# Reshaping a minibinder for a CopG family protein

The target was a CopG family ribbon-helix-helix protein from Alphaproteobacteria.

Target sequence: MAAKADTFSVRLPDDLKAEITRIAEATQRSRAFVIKEAVAAYVEDHRAYKAAIQEAIAEADKGVFISGEKVMAWLEELRTNPDAPDPEPDIFPETDTRA

Starting binder: GPESLVFLFGDGRYVAQIRRDGEDLEVYVIVLPPGEDPAAAIRGRVILDTERFRLSRDQALALARFLEENPDATSADIDAFVRRLQ

This is the structural model for those sequences.
């Protein structure tokens, strides 16, 4: 039984195929190499994006936030002061002691 | 690394995370369903409507203002807004 060689095909727009050909020629690589590199980069970026979102979810799950008003003031300060300190949280979970 | 900065916009419709990256900012926006407490809306969910942008400080400020002023914007609306900044 042959090794599993699972090939799939994708139809690309002609202008994209022309650009891939130009890049392959300019770099002295095959078109297949250029395509594989681009796909690997996309997959790695997608994994990094997913990881960053999961980190944001974990932080947000604590219920401690910085308000939009406070963050806009911080971003305004950053325009002229790149060393502006990070804002501190001003939104906290509600405490309900009456049931 | 230290904790990510997590921000709340648009009467709790958006959660954003902002990370410094040199002169630019890497901004993640999570769009929450309406009518839920933000922490509860995020807690335990696997799939959320999200966007990622690399923005200048001025662009990040414009986006923050847009999110605060537009609590009904979709992720597509947010993406369209940012494209017009860039």

Every structure and outcome described here was predicted by computer, and none was measured.

## Trial 1: V15T/R20Q

The starting binder was the first reference, the design to beat. V15T/R20Q changed its second strand, where V15 rested on target F65, and R20 formed a salt bridge with target D86 and hydrogen bonds to the backbone of P82 and A84.

The pair ranked about level with the reference and was not kept. The binder shifted its position, T15 found no lasting contact, and Q20 settled against target W74. New packing by binder P2 and E3 may have offset the lost interactions.

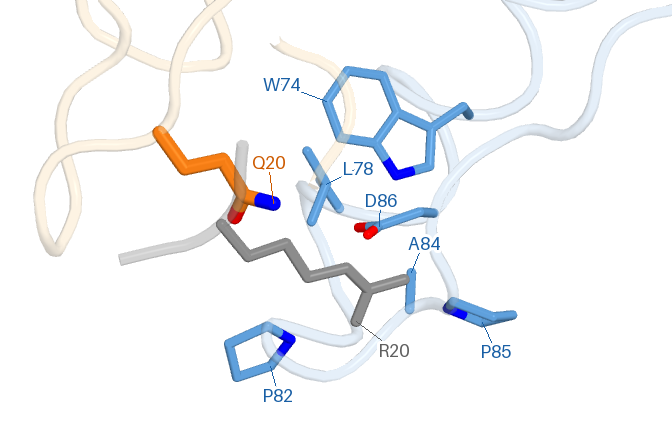
R20Q near target W74, P82, A84 and D86, with the old side chain in gray, the new one in orange and target residues in blue. The close-ups each come from a single predicted structure, whose polar contacts are dashed; some don't hold up in repeat predictions, and the text doesn't count them.

## Trial 2: S4A

S4A removed the hydroxyl from a loop residue near the binder's N-terminus. The serine had only grazed target E55 and E59.

This design ranked lower and was dropped. A4 still brushed E59, while binder R43 lost its hydrogen bond to the backbone of target D61. The contacts explain little here, though a small polar residue may suit these acidic surroundings.

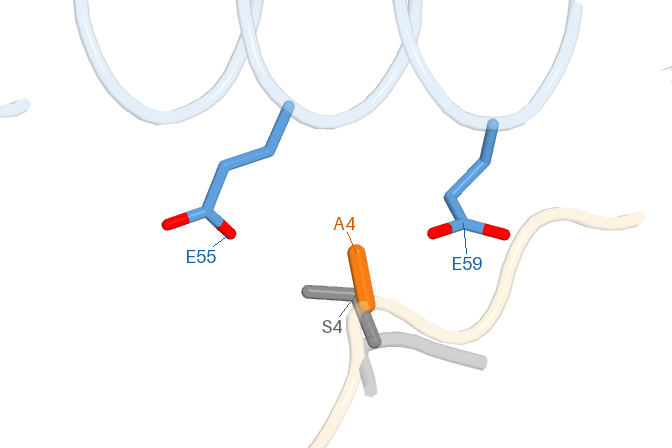
S4A beside target E55 and E59.

## Trial 3: R52Y/R57D

R52Y/R57D replaced two binder arginines. R52, on the fourth strand, had formed a salt bridge with target D45 and leaned on Y49. R57, in the second helix, had lain against target L78 and hydrogen-bonded to its backbone.

The result ranked lower, so the reference stood. Y52 kept only the Y49 contact, D57 hardly reached L78, and binder R20 lost its links to target A84 and D86. Removing positive charge and adding negative charge probably suited this acidic target poorly, although the two mutations were not tested separately.

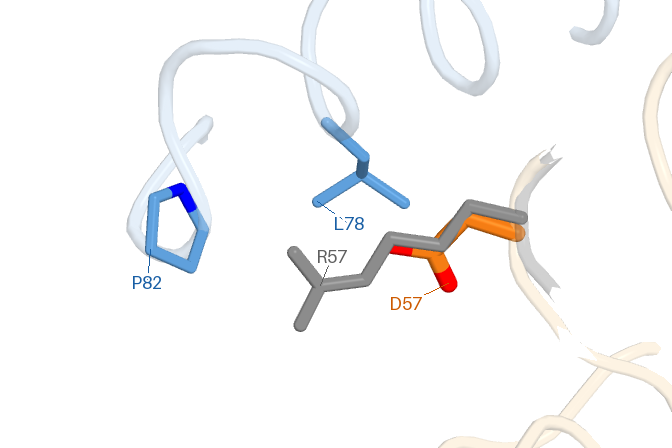
R57D with target L78 and P82.

## Trial 4: V6P/R65K

Before V6P/R65K, V6 in the binder's first strand touched target E59 and F65 and shared a backbone hydrogen bond with I66. R65, in the second helix, lay against target M72 and formed a salt bridge with E76.

The ranking hardly moved, and neither mutation was carried forward. P6 preserved the valine's contacts, backbone bond included, and added target A60. K65 stayed on M72 without the salt bridge, and binder R19 lost its bridge to target E55. Neither charge pair appeared essential.

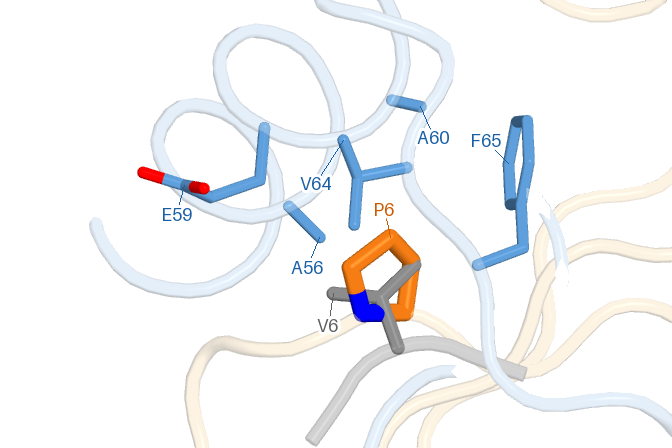
V6P among target A56, E59, A60, V64 and F65.

## Trial 5: L25R/R65N

L25R/R65N put a charge on the binder's third strand, where L25 had only skimmed target L75. It also shortened R65, the partner of target M72 and E76.

The design ranked far lower and was discarded. The prediction could not place the binder reliably, leaving no new contacts to interpret. One possibility is that L25 helped form the binder's hydrophobic core, where arginine would be hard to accommodate. Asparagine, which tends to weaken helices, could also have contributed.

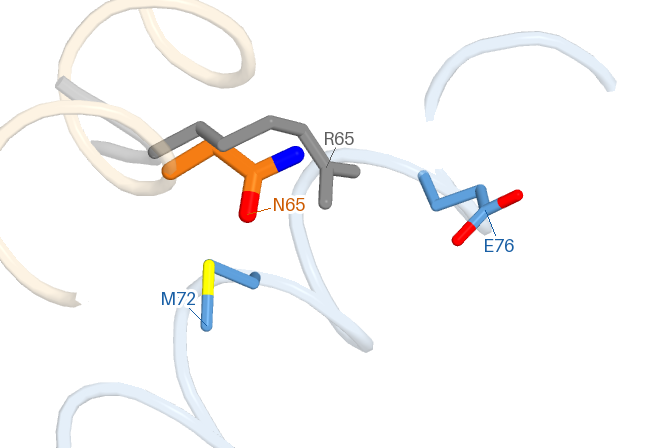
R65N shown with target M72 and E76.

## Trial 6: F7M/R65P

F7M/R65P changed the first strand and the second helix. Binder F7 had nestled against target I66 and V71, while R65 had engaged target M72 and E76.

Together the mutations ranked lower, and both were left behind. M7 reached the same partners as the phenylalanine, and P65 retained M72 but not E76. Since lysine had also lost that salt bridge without an evident cost, likelier causes were proline straining the helix or flexible methionine fitting less snugly than the ring.

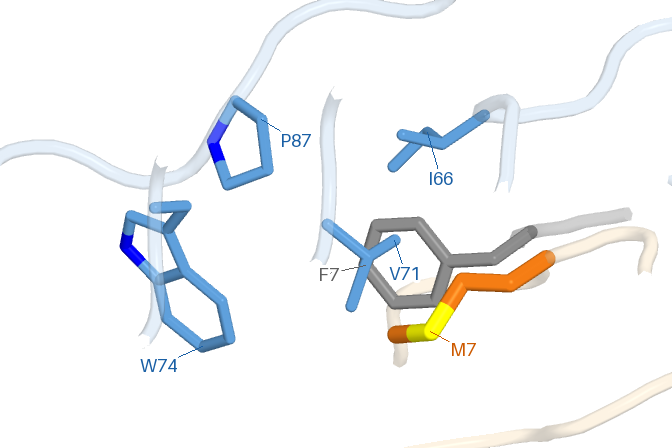
F7M with target I66, V71, W74 and P87.

## Trial 7: L8A/R19Q

L8A/R19Q shortened two side chains. L8, in the binder's first strand, had touched target F65 and I91 and made backbone hydrogen bonds with I66 and G68. R19, in the second strand, had touched target A52 and paired with E55.

This version ranked about the same, leaving the reference in place. A8 kept F65 and the I66 bond but lost I91 and G68, and Q19 merely brushed A52. Binder R43 also lost its polar links to target D61. Fresh contacts, from binder F7 to target W74 and binder R57 to target R79, may have compensated.

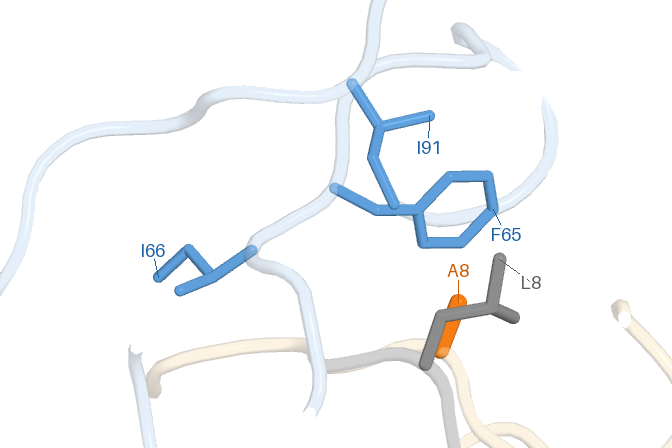
L8A next to target F65, I66 and I91.

## Trial 8: R52V/R65Y

R52V/R65Y replaced two arginines that each combined packing with a salt bridge. Binder R52 had met target Y49 and D45, and binder R65 had met target M72 and E76.

The reference ranked higher than this variant and was retained. Y65 held on to M72, but V52 had no stable partner. The fourth strand loosened more widely, as binder L48 left target I57 and binder T50 lost target I53 and a hydrogen bond to Y49. That loosening, or the reduced positive charge, plausibly accounted for the drop.

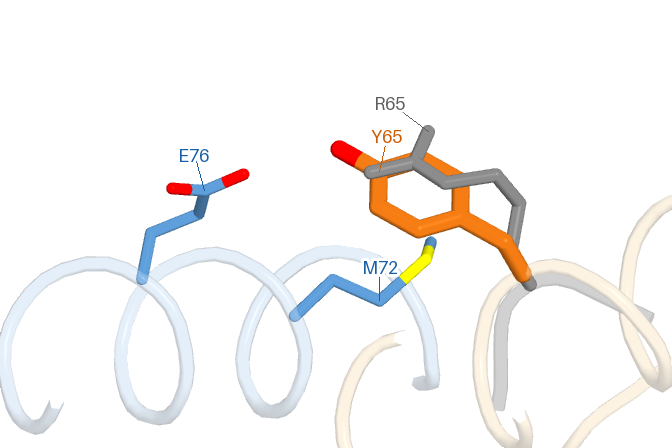
R65Y alongside target M72 and E76.

## Trial 9: V6F/R43Y

V6F/R43Y introduced two aromatic rings. Binder V6 had sat against target E59 and F65, while R43, in the first helix, had held target D61 through packing, a salt bridge and a hydrogen bond to its backbone.

The pair ranked lower and was set aside. F6 kept the backbone bond to target I66 but left F65, lying instead across E55, A56 and E59. Y43 scarcely reached D61. The polar links to D61 had been expendable in trial 7, so a poor fit of the larger residue at position 6 is a reasonable, unproven explanation.

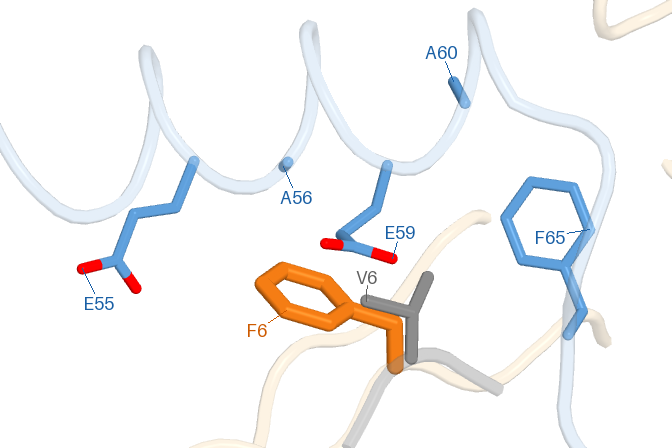
V6F among target E55, A56, E59, A60 and F65.

## Trial 10: T50F

T50F placed a large nonpolar ring on the binder's fourth strand. The threonine had hydrogen-bonded to target Y49 through both backbone and side chain, and had touched target I53.

On its own, the mutation ranked lower, so T50 stayed. F50 leaned on target H46 and Y49 but gave up the hydrogen bonds and I53. Binder V6, V15 and Q17 lost contacts too, suggesting that the ring both removed a polar fit and disturbed how the sheet sat.

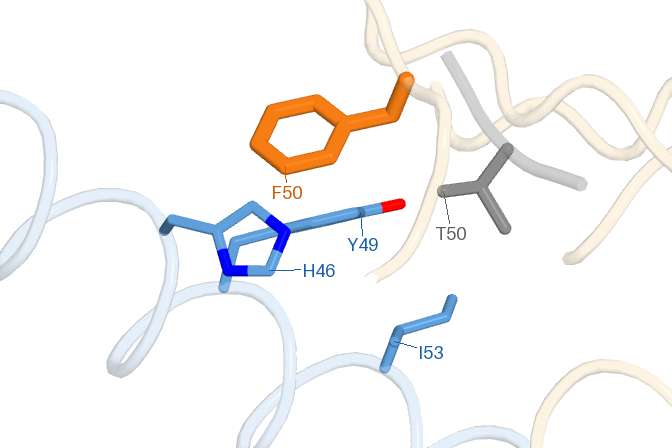
T50F with target H46, Y49 and I53.

## Trial 11: F9L/I42F

F9L/I42F removed one ring and added another. F9, in the binder's first strand, had touched target G68 and V71. I42, in the first helix, had rested on target I57 and A60.

This combination ranked higher and became the reference. L9 kept only G68, while F42 covered I57 and A60. Binder F7 gained target W74 and P87, although binder R43, L48 and A64 each gave up contact elsewhere. The ring may have filled the space beside the small target A60 more fully, or leucine may have let the strand settle. Neither mutation could be credited alone.

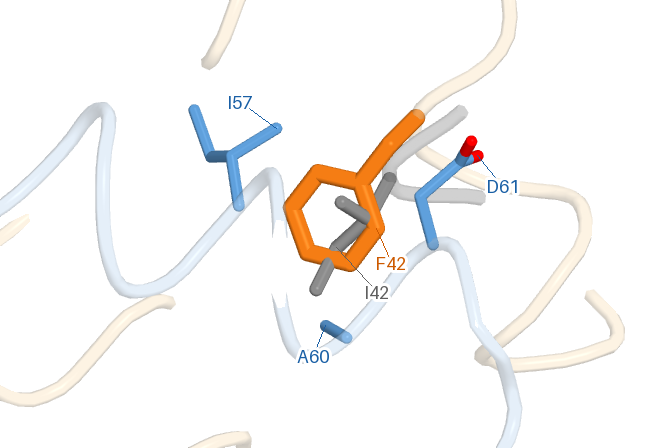
I42F beside target I57, A60 and D61.

## Trial 12: R57W/E68Y

R57W/E68Y made two charged positions in the binder's second helix aromatic. R57 had lain against target L78 and P82, hydrogen-bonding to the L78 backbone, and E68 had touched target M72.

The variant ranked far lower and went no further. W57 traded the arginine's contacts for target R79, while Y68 kept M72 and added packing and a hydrogen bond to target E69. As in trial 3, a decline accompanied the loss of the L78 bond. This hinted that arginine suited the backbone carbonyl near that target helix's end, though both trials included a second mutation.

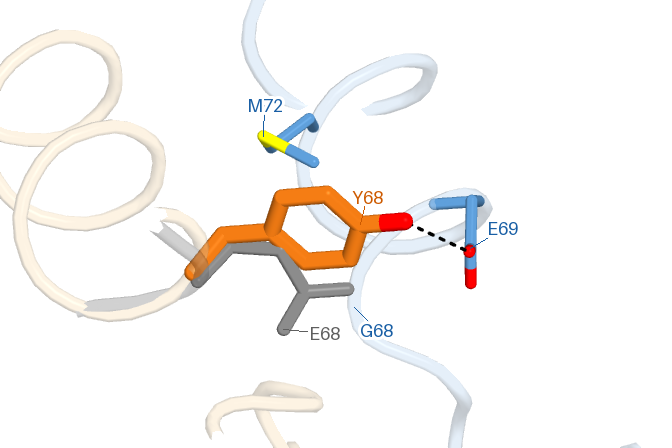
E68Y near target G68, E69 and M72.

## Trial 13: S4Y

S4Y kept a hydroxyl in the binder's N-terminal loop but mounted it on a much larger side chain. In the reference, S4 touched target E59.

Tyrosine ranked lower than serine and was not adopted. Y4 turned to target A52, binder R19 lost its salt bridge with target E55, and binder T50 lost a hydrogen bond to target Y49. The bridge had been dispensable before, so bulk at this position seemed the likelier problem.

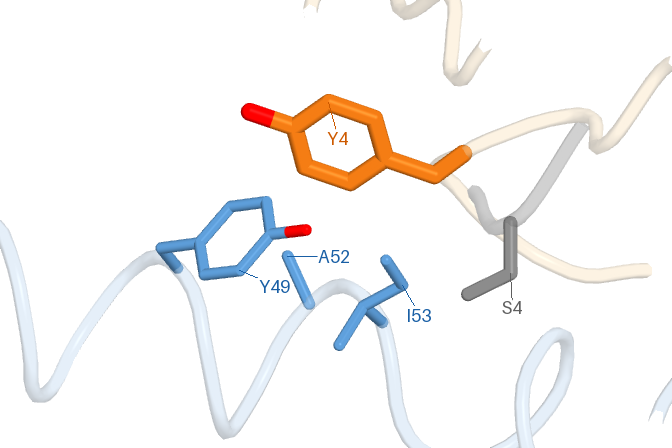
S4Y with target Y49, A52 and I53, the earlier binder overlaid on the new pose.

## Trial 14: R20K

R20K preserved the positive charge at a second-strand position where arginine had bonded to the backbone of target P82 and A84 and paired with D86.

The ranking was essentially unchanged, and R20 remained. K20 abandoned those polar contacts to lie against target W74 and L78, while binder V6 gained target A60 and binder I18 gained target L75. As with glutamine in trial 1, packing apparently could stand in for the bonds to the target's loop.

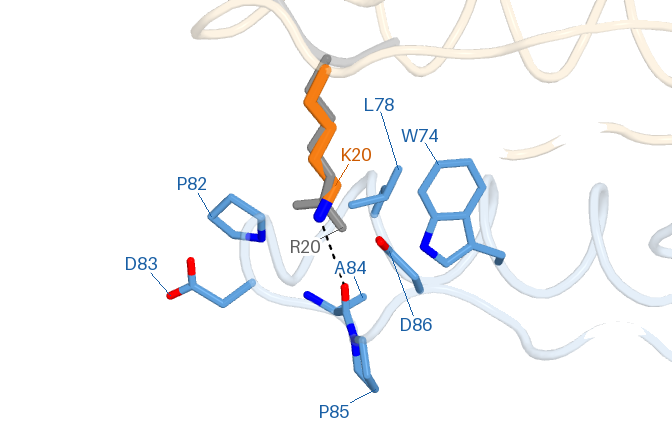
R20K with target W74, L78 and the loop from P82 to D86.

## Trial 15: E51L

E51L exchanged an acidic residue for a hydrophobic one on the binder's fourth strand. The glutamate had made only glancing contact with target Y49.

The mutant ranked higher and took over as the reference. L51 was no more involved with Y49, so direct contact did not explain the gain. Elsewhere, binder V6, I18 and F42 picked up target A56, L75 and D61 respectively, while F7 lost target P87. Leucine may have steadied the strand, or removing a negative charge may have eased repulsion from the acidic target.

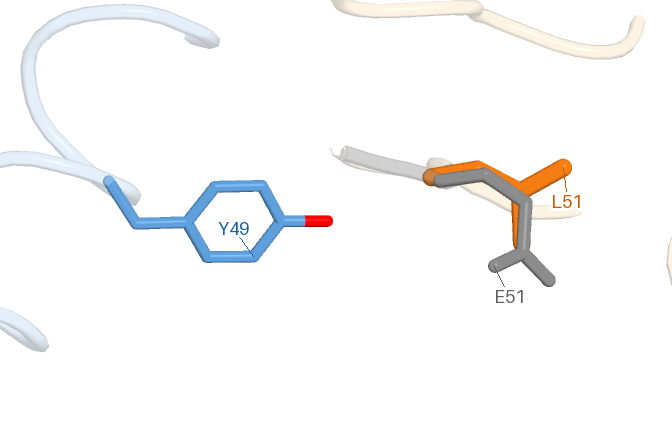
E51L next to target Y49.

## Trial 16: L8F/Y28H

L8F/Y28H altered the binder's first and third strands. L8 had touched target F65 and I91 while pairing with the backbone of I66 and G68. Y28 had spanned target Y49, A52 and I53.

The two designs ranked about evenly, and the reference was kept. F8 preserved all of the leucine's contacts. H28 lost A52, but binder Q17 gained a hydrogen bond to that residue's backbone. With alanine also tolerated in trial 7, position 8 seemed to depend more on backbone pairing than on side-chain size.

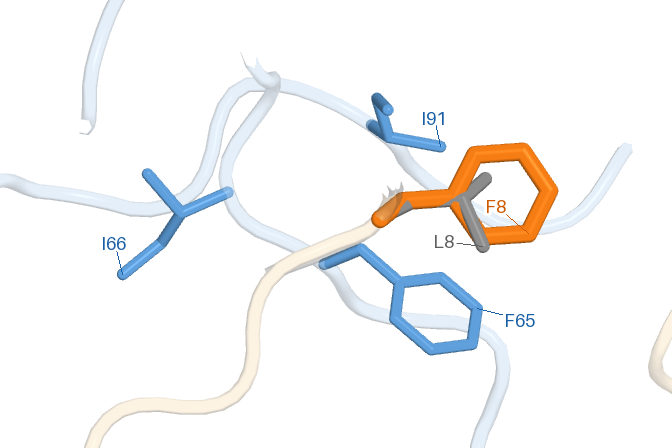
L8F beside target F65, I66 and I91.

## Trial 17: S4Y

S4Y was applied to the reference carrying E51L, in which the loop serine only skimmed target E59.

It ranked lower here too and was rejected. Y4 again moved onto target A52, and binder R19 lost both A52 and its salt bridge with E55. New contacts from binder L5 and F7 to target P87 did not make up the difference. The repeat supported the idea that a ring here crowded its neighbors.

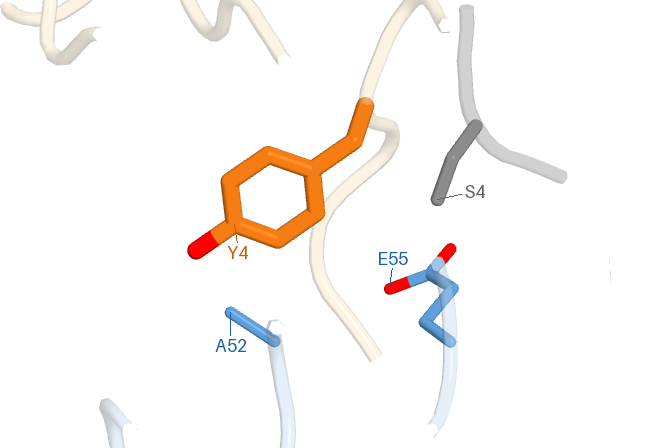
S4Y with target A52 and E55.

## The final design

The best design was the reference from trial 15, carrying F9L/I42F/E51L. It ranked far higher than the starting binder, and its interface was predicted with confidence.

Final binder: GPESLVFLLGDGRYVAQIRRDGEDLEVYVIVLPPGEDPAAAFRGRVILDTLRFRLSRDQALALARFLEENPDATSADIDAFVRRLQ

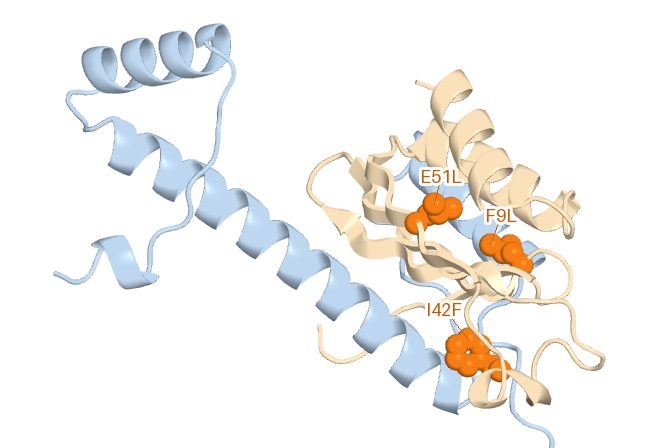
The whole final complex, with the target in pale blue, the binder in pale orange and side chains that differ from the start as orange spheres.

## What this target wants from a binder

The predictions favored a first strand that paired with the backbone of target I66 and G68, with binder V6, F7 and L8 covering target F65, I66 and V71. Hydrophobic side chains also lined the target's helices: binder F42 on I57 and A60, I18 on W74 and L75, and L61 on M72 and L75. Phenylalanine at binder position 42 was favored jointly with leucine at 9, and leucine was preferred to glutamate at 51 despite hardly meeting the target.

The favored polar residues were binder T50, hydrogen-bonded to target Y49, and probably R52 and R57, facing target D45 and the L78 backbone. The evidence for those arginines came only from paired mutations. Binder positions 8, 19, 20 and 28 appeared more forgiving, and 65 accepted lysine.

The predictions argued against alanine or tyrosine at binder position 4 and phenylalanine at 50. Less directly, they discouraged phenylalanine at 6, arginine at 25 and giving up the positive charge at 52, 57 or 65.